The target is an aminoacyl tRNA synthase complex protein, and the stretch used here, which may be only one domain of it, is a short chain rich in charged residues. The binder is a nanobody, a single antibody domain that grips mainly with three loops, CDR1, CDR2 and CDR3. Every structure and every outcome below is computed, not measured, so whether any of these designs really binds is unknown.

Target sequence: MRIIKAIRNAKRLEKENAELRKAIEEALQDLQDTECPLGVRALSASIRLERALEKDSEELQLNRIQKK

Starting nanobody: QVQLVESGGGLVQAGGSLRLSCAASGYLDDDYSIGWFRQAPGKEREGVAAMVSDRGSTLYADSVKGRFTISRDKGKNTVYLQMDSLKPEDTATYYCAAIRLGGSSRPSLQWGQGTQVTVSS

Modelled complex:
């Protein structure tokens, strides 16, 4: 039981980490796009990161409920 | 396509307040964020505040934190910018934008026409 639960947790965390890494990469691409005005790049990158943090927070709460 | 109409700009004395409105027409799916930008003459357009998602997260430029508040009508058709403790350096044309983040492609923005805010000392 505990080993199976730990394997499910690890799989979920790997997915969440991959999603966070993707958001960071996309935000970096926004910031590096010099054809776009700096103020636009800064805001779009910030939105990508904040959305990723929102999603990660929601998944963490759902995992706490499901652990019972 | 979405169309955006800003309103609420005007002339106000320093320390005063204004409330800007951004009325969206057309369809906005869950992938859009709505934000406010501003541009003073001779300067680049800069981000001021954004509604990150329909879950309520917000972002602010450091220069406006604590003074400006972005909010949204529950119907999600109108986004507001409450601007308090206004300073002469807040003088600019304020633009509403619908911001679609397309994965690894460049963000897509739909701009409003702008509303002028002038803060006199």
């Amino acid at each position: 039981m505990r080993i199976i639960k730990a394997i499910r947790n690890a799989k979920r965390l790997e997915k969440e980490n991959a999603e966070l890494r993707k958001a960071i990469e996309e935000a970096l691409q926004d910031l590096q796009d010099t054809e776009c005005p700096l103020g636009v790049r800064a805001l779009s990158a910030s939105i990508r990161l904040e959305r990723a943090l929102e999603k990660d927070s929601e998944e963490l709460q759902l995992n706490r409920i499901q652990k019972k | 396509q979405v169309q955006l109409v800003e309103s609420g700009g005007g002339l106000v004395q320093a320390g005063g307040s204004l409330r800007l409105s951004c009325a969206a027409s057309g369809y906005l799916d869950d992938d859009y964020s709505i934000g406010w930008f501003r541009q003073a003459p001779g300067k680049e357009r800069e981000g001021v505040a954004a509604m990150v998602s329909d879950r309520g997260s917000t972002l602010y430029a450091d220069s406006v934190k604590g003074r400006f508040t972005i909010s949204r009508d529950k119907g999600k058709n109108t986004v507001y910018l409450q601007m308090d403790s206004l300073k002469p350096e807040d003088t600019a044309t304020y633009y509403c934008a619908a911001i679609r983040l397309g994965g690894s492609s460049r963000p897509s923005l739909q701009w409003g026409q702008g509303t002028q805010v002038t803060v006199s000392s």

Residue numbers run straight along each chain, not by an antibody numbering scheme. The site on the target is mostly helical. L38, V40, L43 and I47 offer greasy surface, and around them lie the acids E26, D30, E50, E54 and E58 and the bases R41, R48 and R51. A loop adds D33, C36 and P37. In the starting model, the binder's CDR2 lies along the I47 to E58 stretch, while CDR3 covers the ground from D30 to R48. Each round below tries its edits on the running best, the strongest design so far.

The first round makes the edit G103->Q in CDR3. According to the prediction, the G103->Q variant binds the target no differently from the running best, so the starting design stands. G103 bonds through its backbone to the target's R48. Q103 loses that bond and finds no lasting partner, and the binder's P107 slips off the target's D30. The contacts alone would suggest a small loss, so they don't fully explain the tie.

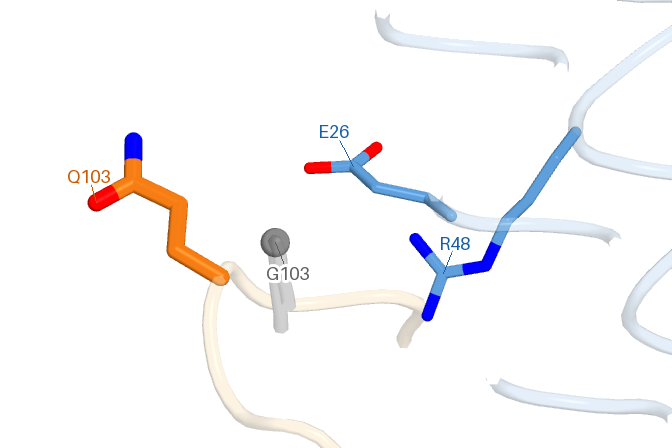
G103->Q near the target's E26 and R48, with the old side chain in gray, the new one in orange and the target's residues in blue. Each close-up shows one of several predicted models, with close polar atoms joined by dashes; only those that persist from model to model count as bonds in the text.

The next round makes the edit D30->E in CDR1. Binder D30->E, compared with the running best, is predicted to produce equivalent binding, and it is not carried forward. D30 only grazes the target's R51, and E30 doesn't hold on to it either. Both side chains carry the same negative charge and differ by one carbon, which probably explains why so little changes.

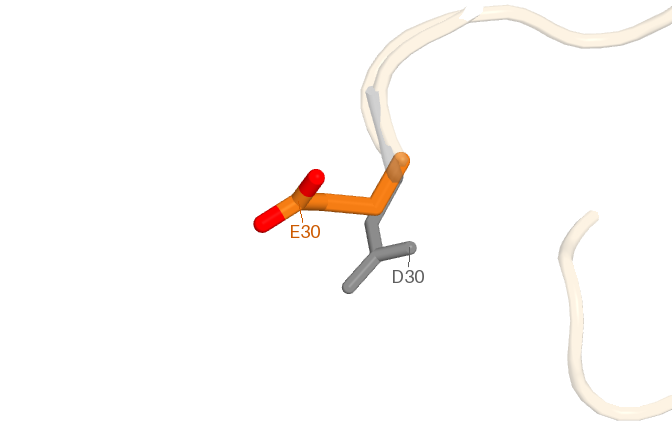
D30->E in CDR1, where no target residue lies close enough to be drawn.

Two edits come together in this round, S33->D in CDR1 and S53->R in CDR2. Against the target, the double variant is predicted to perform on a par with the running best, which stays as it was. D33 keeps S33's place against the target's I47 and turns a hydrogen bond with R51 into a salt bridge. R53, however, gives up S53's hydrogen bond to the target's E54 and sits near R51, a like charge. Backbone bonds from the binder's D31 and V52 to R51 also go. Gains and losses may cancel, but the pair can't be separated.

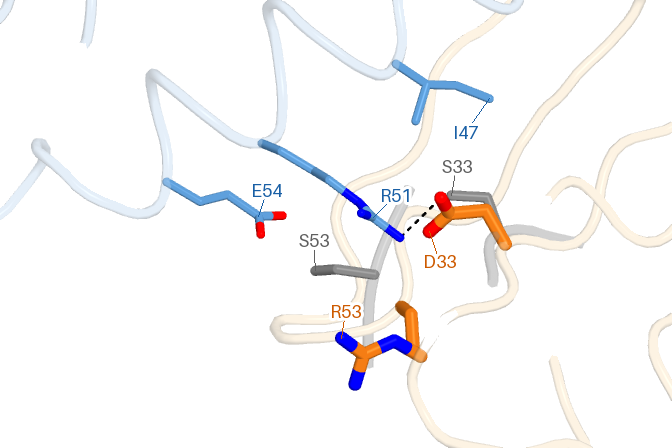
S33->D and S53->R beside the target's I47, R51 and E54.

S104->T in CDR3 is the edit in the next round. According to the prediction, the S104->T variant binds the target no differently from the running best, and the design doesn't change. S104 has only a light touch on the target's E26 and Q29, while T104 settles against Q29. The extra methyl group is a small addition, apparently too small to matter here.

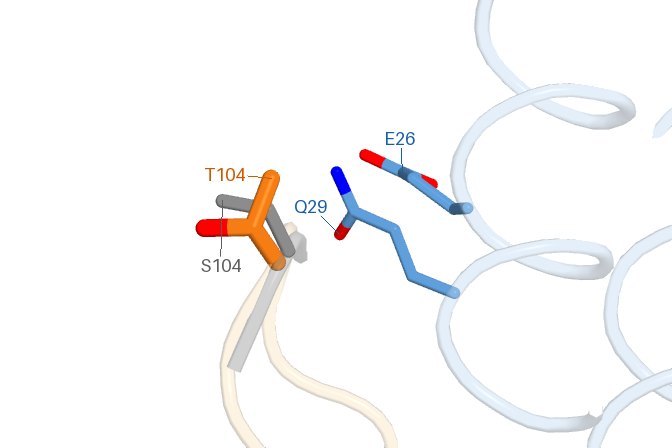
S104->T near the target's E26 and Q29.

The following round makes the edit V52->K in CDR2. V52->K in the binder, compared with the running best, is predicted to produce looser binding, so V52 stays. V52 lies against the target's E50 and R51 and bonds to R51 through its backbone. The model of the lysine form is too uncertain for its contacts to be read. A likely reason is the loss of valine's compact, greasy side chain.

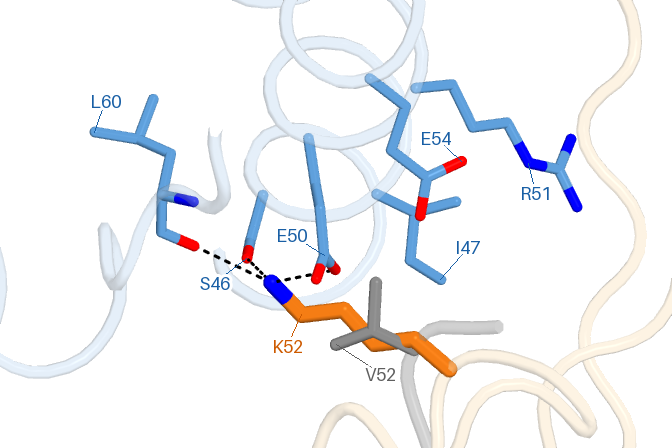
V52->K among the target's S46, I47, E50, R51, E54 and L60.

The same position takes a different edit in this round, V52->G. Against the target, the V52->G form is predicted to perform far worse than the running best, and it is dropped. Again the modelled pose is too uncertain to read. Glycine has no side chain at all, so whatever V52 lays against E50 and R51 is gone, which fits the large drop.

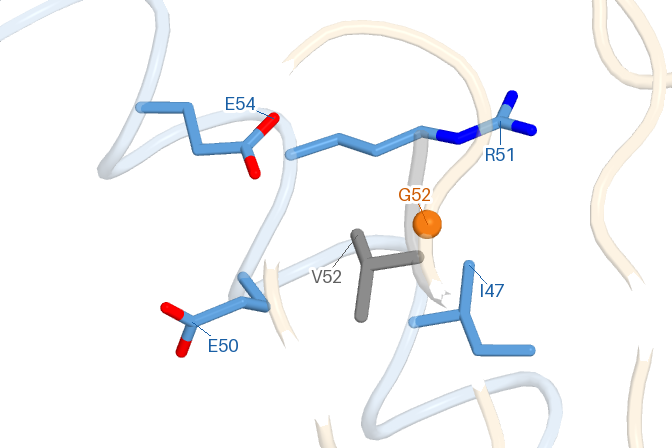
V52->G near the target's I47, E50, R51 and E54.

Two CDR3 edits arrive together next, S105->Q and P107->R. According to the prediction, the double variant binds the target better than the running best, and both edits are carried forward. Q105 rests against the target's Q29 but gives up S105's backbone bond to R48. R107 has no lasting contact in this model, whereas P107 lay against D30 and S44. Elsewhere, the binder's E44 and R45 reach the target's P37 and V40, and D30 replaces D31 in bonding to R51, but S33 loses both I47 and R51. These mixed changes don't clearly explain the gain, and neither edit can claim it alone.

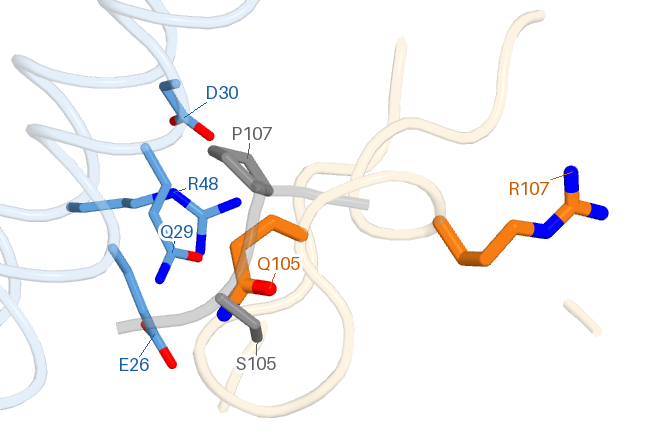
S105->Q and P107->R near the target's E26, Q29, D30 and R48.

The next round pairs L59->I in CDR2 with L109->F in CDR3. The two edits in the binder, compared with the running best, are predicted to produce tighter binding, and both are carried forward. I59 keeps the target's S46 and I47 and trades L43 for E50. F109 lies firmly against V40, which L109 only skims. S33 also regains I47 and R51, though S53 and L101 move off R51. Phenylalanine's larger, greasy ring may suit V40, but the round doesn't isolate it from L59->I.

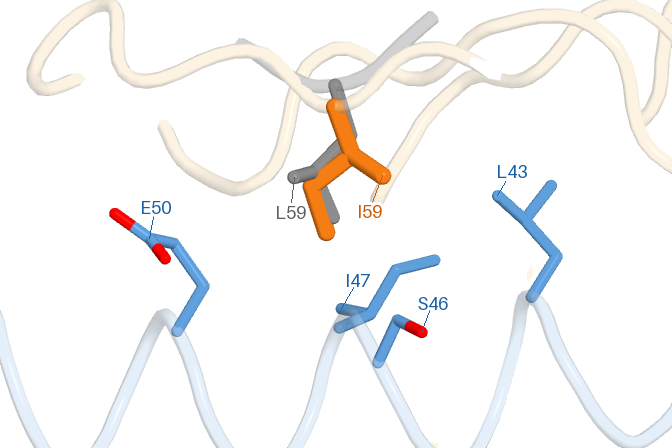
L59->I against the target's L43, S46, I47 and E50.

This round tries two reversals, I59->L and R107->P. Against the target, the double variant is predicted to perform on a par with the running best, which keeps I59 and R107. L59 covers the same residues as I59 and adds L43. At 107, the arginine of the running best now has salt bridges with the target's D30 and D33 and a hydrogen bond to S44, while P107 keeps only packing against D30 and S44. In the variant, the binder's R106 forms a salt bridge with D33, which may make up for some of the lost charge pairing.

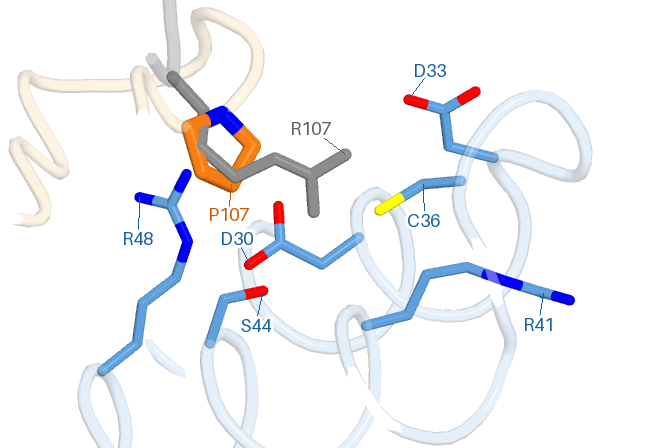
R107->P near the target's D30, D33, C36, R41, S44 and R48.

L101->Y in CDR3 is the next edit. According to the prediction, the L101->Y variant binds the target better than the running best, and Y101 is carried forward. L101 lies against the target's I47 and R48. Y101 keeps both, adds S44 and R51, and its side chain bonds to the backbone of S44. The binder's Q105 and F109 also pick up E26 and S44, while S33 lets go of I47 and R55 of E54. Tyrosine probably suits this spot because it joins a broad ring to a polar hydroxyl.

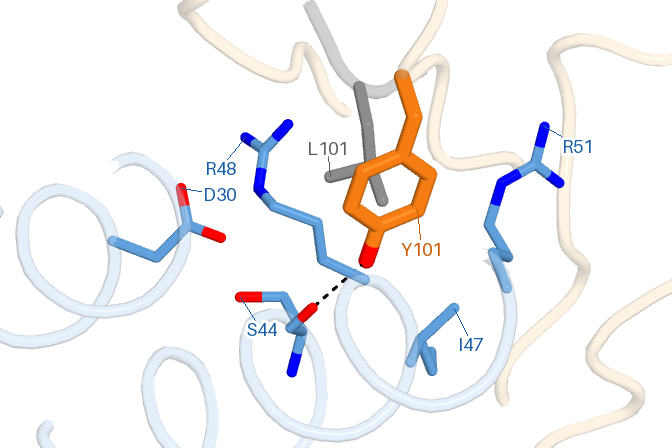
L101->Y among the target's D30, S44, I47, R48 and R51.

Two edits follow, A50->M in CDR2 and Y101->E in CDR3. The pair in the binder, compared with the running best, is predicted to produce far looser binding, so A50 and Y101 stay. A50 is a small residue against the target's L43 and I47, and Y101 has the wide contact just described. The variant's pose is too uncertain to show what replaces them. Methionine's bulk, the loss of the tyrosine ring, or both could be to blame.

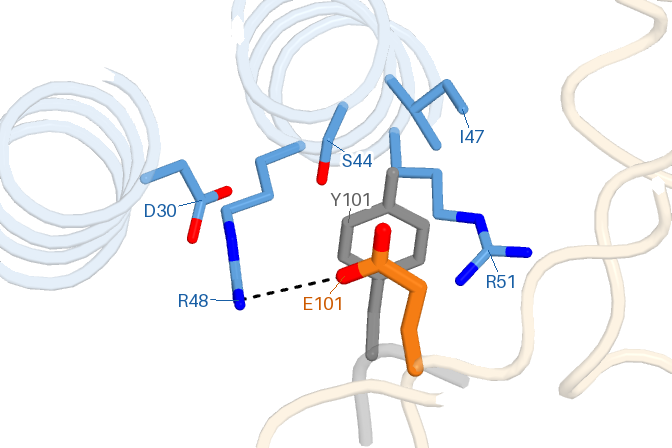
Y101->E near the target's D30, S44, I47, R48 and R51.

The next round combines Y32->R in CDR1 with I59->R in CDR2. Against the target, the double variant is predicted to perform far worse than the running best, and neither edit is kept. Y32 bonds through its backbone to the target's R51, and I59 lies against L43, S46 and I47. The new pose can't be read with confidence. A charged arginine facing the greasy L43 and I47 is a plausible cause, though Y32->R may share in it.

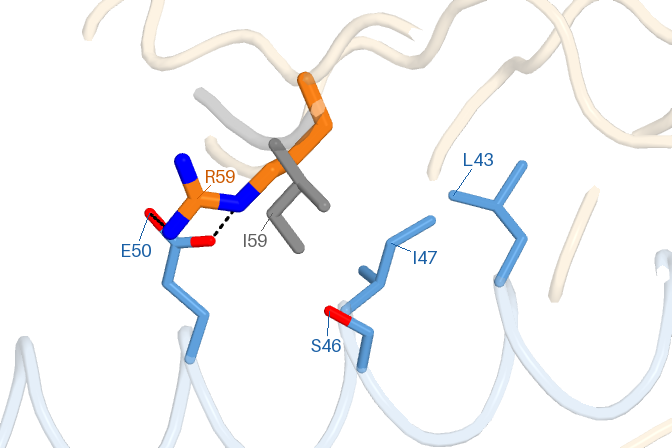
I59->R against the target's L43, S46, I47 and E50.

This round joins S33->E in CDR1 with R106->K in CDR3. According to the prediction, the double variant binds the target no differently from the running best, which is left unchanged. E33 forms a salt bridge with the target's R51 and also lies against I47, and K106 pairs with the acids D33 and E35. Meanwhile, the binder's Y32 and V52 lose their backbone bonds to R51, and R55 loses its salt bridge with E58. The new charge pairs seem to be paid for by the old ones.

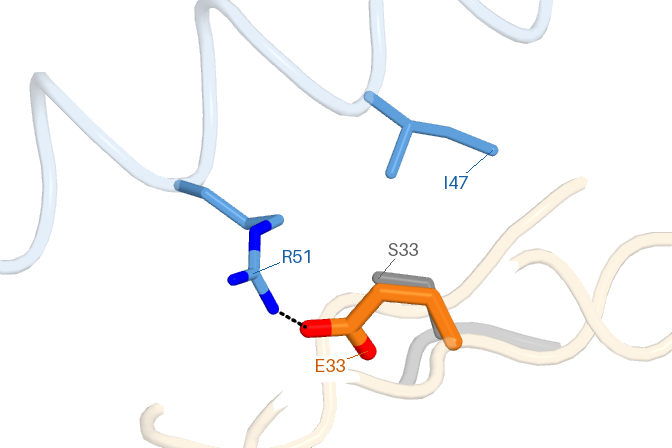
S33->E near the target's I47 and R51.

R55->E in CDR2 and R106->S in CDR3 are tried together next. The two edits in the binder, compared with the running best, are predicted to produce looser binding, and both are dropped. R55 has a salt bridge with the target's E58, while E55 has no lasting contact. At 106, both the arginine and the serine touch the target only lightly. Placing a negative charge near the acids E54 and E58 is the likelier trouble, but the round doesn't prove it.

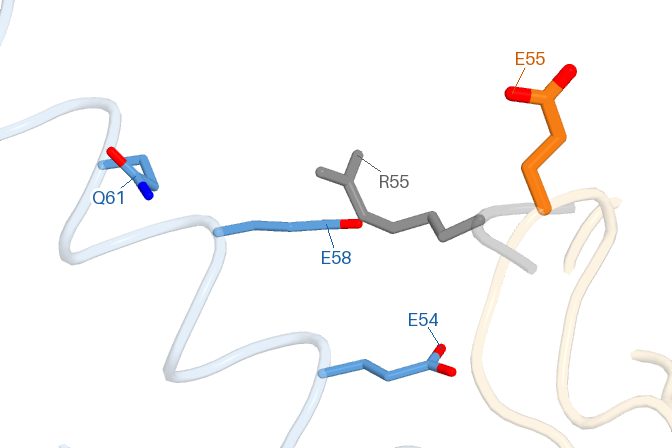
R55->E near the target's E54, E58 and Q61.

Q105->I in CDR3 is the single edit of this round. Against the target, the Q105->I form is predicted to perform worse than the running best, so Q105 stays. Q105 lies against the target's E26 and bonds to R48 through its backbone. I105 turns instead to D30, C36, R41 and S44, gaining neighbors of its own. But Y101 loses its bond to S44 and its hold on I47, and S57 loses its backbone bond to E54. A greasy side chain among mostly polar neighbors may be a poor trade.

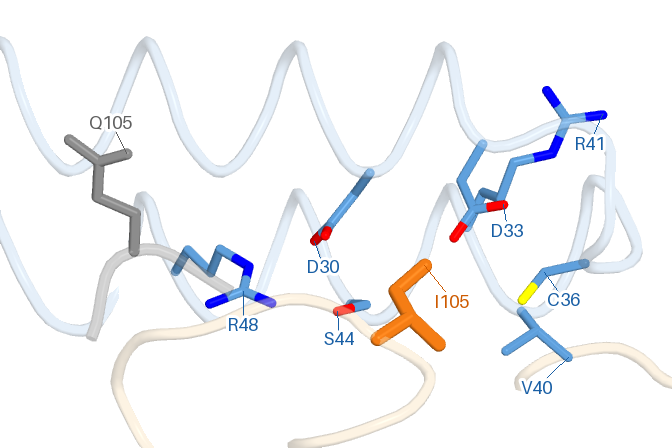
Q105->I among the target's D30, D33, C36, V40, R41, S44 and R48.

The next round makes the edit I59->P in CDR2. According to the prediction, the I59->P variant binds the target far worse than the running best, and I59 is retained. I59 covers the target's L43, S46 and I47, but P59 reaches only L43. The binder's V52 gains I47 and S57 gains a bond to E50, yet S57 lets go of E54 and Q105 of E26. Proline's short, rigid ring probably can't fill the space that isoleucine does.

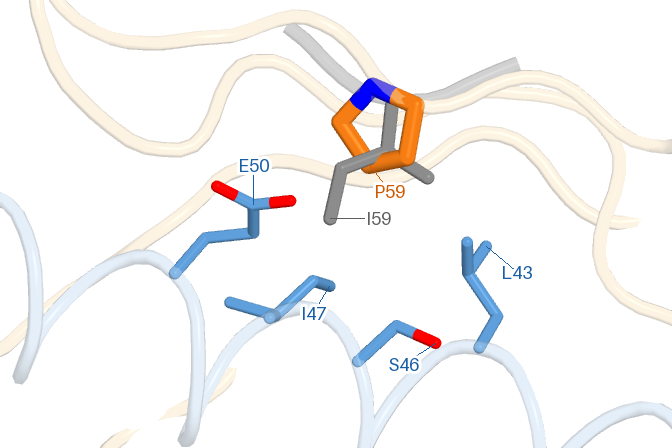
I59->P against the target's L43, S46, I47 and E50.

Here A50->T in CDR2 is paired with F109->V in CDR3. The pair in the binder, compared with the running best, is predicted to produce far looser binding, and neither edit goes forward. A50 sits against the target's L43 and I47, and F109 against C36, V40 and S44. The variant's contacts are too uncertain to read. Valine is smaller than phenylalanine and has no ring, which may cost cover over V40, but A50->T could matter as much.

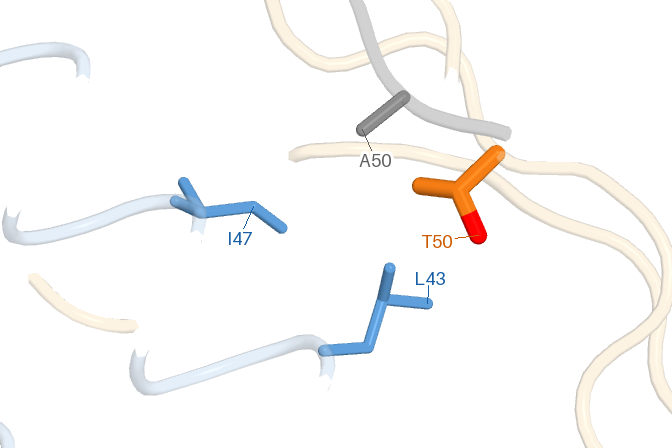
A50->T near the target's L43 and I47.

Y101->R in CDR3 comes next, on its own. Against the target, the Y101->R form is predicted to perform far worse than the running best, so Y101 remains. The tyrosine's bond to the backbone of S44 disappears, along with its contacts to S44, I47 and R48. R101 is left against the target's R51, and the binder's R107 loses its salt bridge with D30. Two positive charges side by side, in place of an aromatic contact, offer a plausible reason.

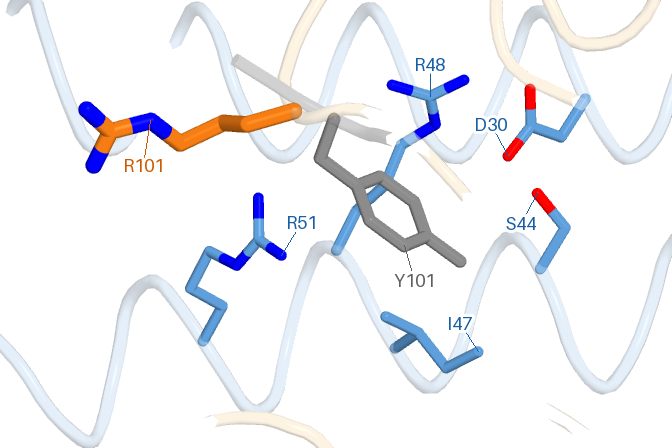
Y101->R among the target's D30, S44, I47, R48 and R51.

The last round joins Q105->S and R107->N, both in CDR3. According to the prediction, the double variant binds the target far worse than the running best, which stands. S105 keeps the backbone bond to the target's R48 but loses E26. N107 has no lasting contact, where R107 had salt bridges with D30 and D33 and a bond to S44. Y101 also loses its bond to S44 and its hold on I47. Asparagine has no charge to offer the two acids, though the earlier tie with P107 suggests that this isn't the whole story.

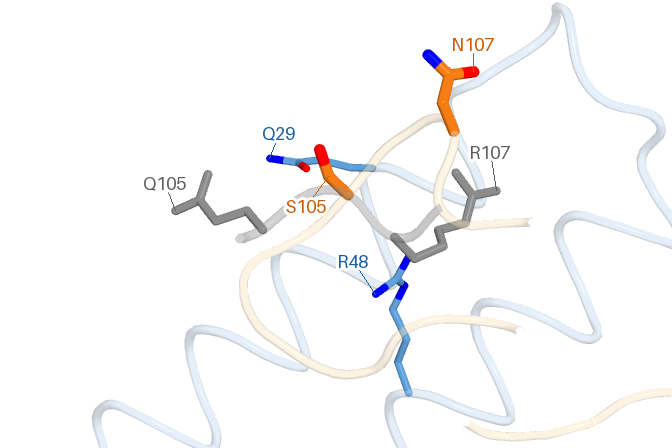
Q105->S and R107->N near the target's Q29 and R48.

The overall best is therefore the design carrying S105->Q, P107->R, L59->I, L109->F and L101->Y. It is predicted to bind far better than the starting nanobody, with moderate confidence in its modelled interface.

Final nanobody: QVQLVESGGGLVQAGGSLRLSCAASGYLDDDYSIGWFRQAPGKEREGVAAMVSDRGSTIYADSVKGRFTISRDKGKNTVYLQMDSLKPEDTATYYCAAIRYGGSQRRSFQWGQGTQVTVSS

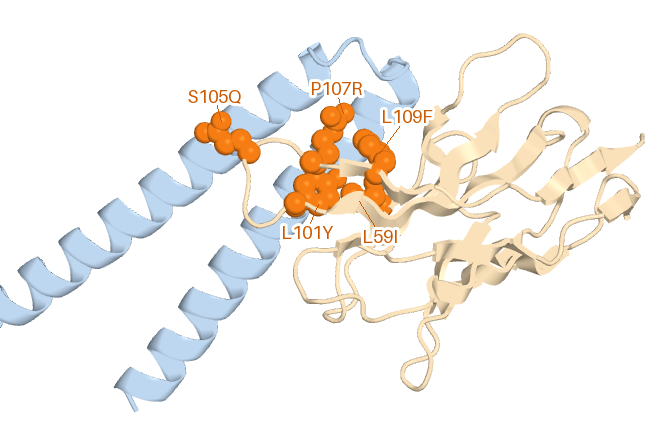
The whole final complex, with the target in pale blue, the binder in pale orange, and the side chains that differ from the start as orange spheres.

What the predictions favor is a binder that covers the target's greasy patch and matches the charges around it. The clearest lessons come from edits made alone. Position 101 wants tyrosine, which improves on leucine, while arginine beside the target's R51 is strongly disfavored. Position 52 wants valine, since both lysine and glycine cost binding. Position 59 wants a branched, greasy side chain against L43, S46 and I47. Isoleucine serves well and leucine looks similar, but proline fails badly. Position 105 prefers glutamine to isoleucine.

Other lessons are less certain because the edits came in pairs. Phenylalanine at 109 and arginine at 107 belong to improved designs, but neither was tested alone, and proline at 107 held level when paired with leucine at 59. Alanine at 50 looks best left small, and arginine at 55 looks well matched to the acid E58. Position 33 seems tolerant, as serine, aspartate and glutamate all reach R51 with no net gain. Changes at 30, 103 and 104 make little difference.

What to avoid, then, is positive charge against R51 or the greasy patch, probably negative charge near E54 and E58, and any swap that strips side-chain cover from L43 and I47. A new contact is not enough by itself, because several variants gain one and lose others elsewhere.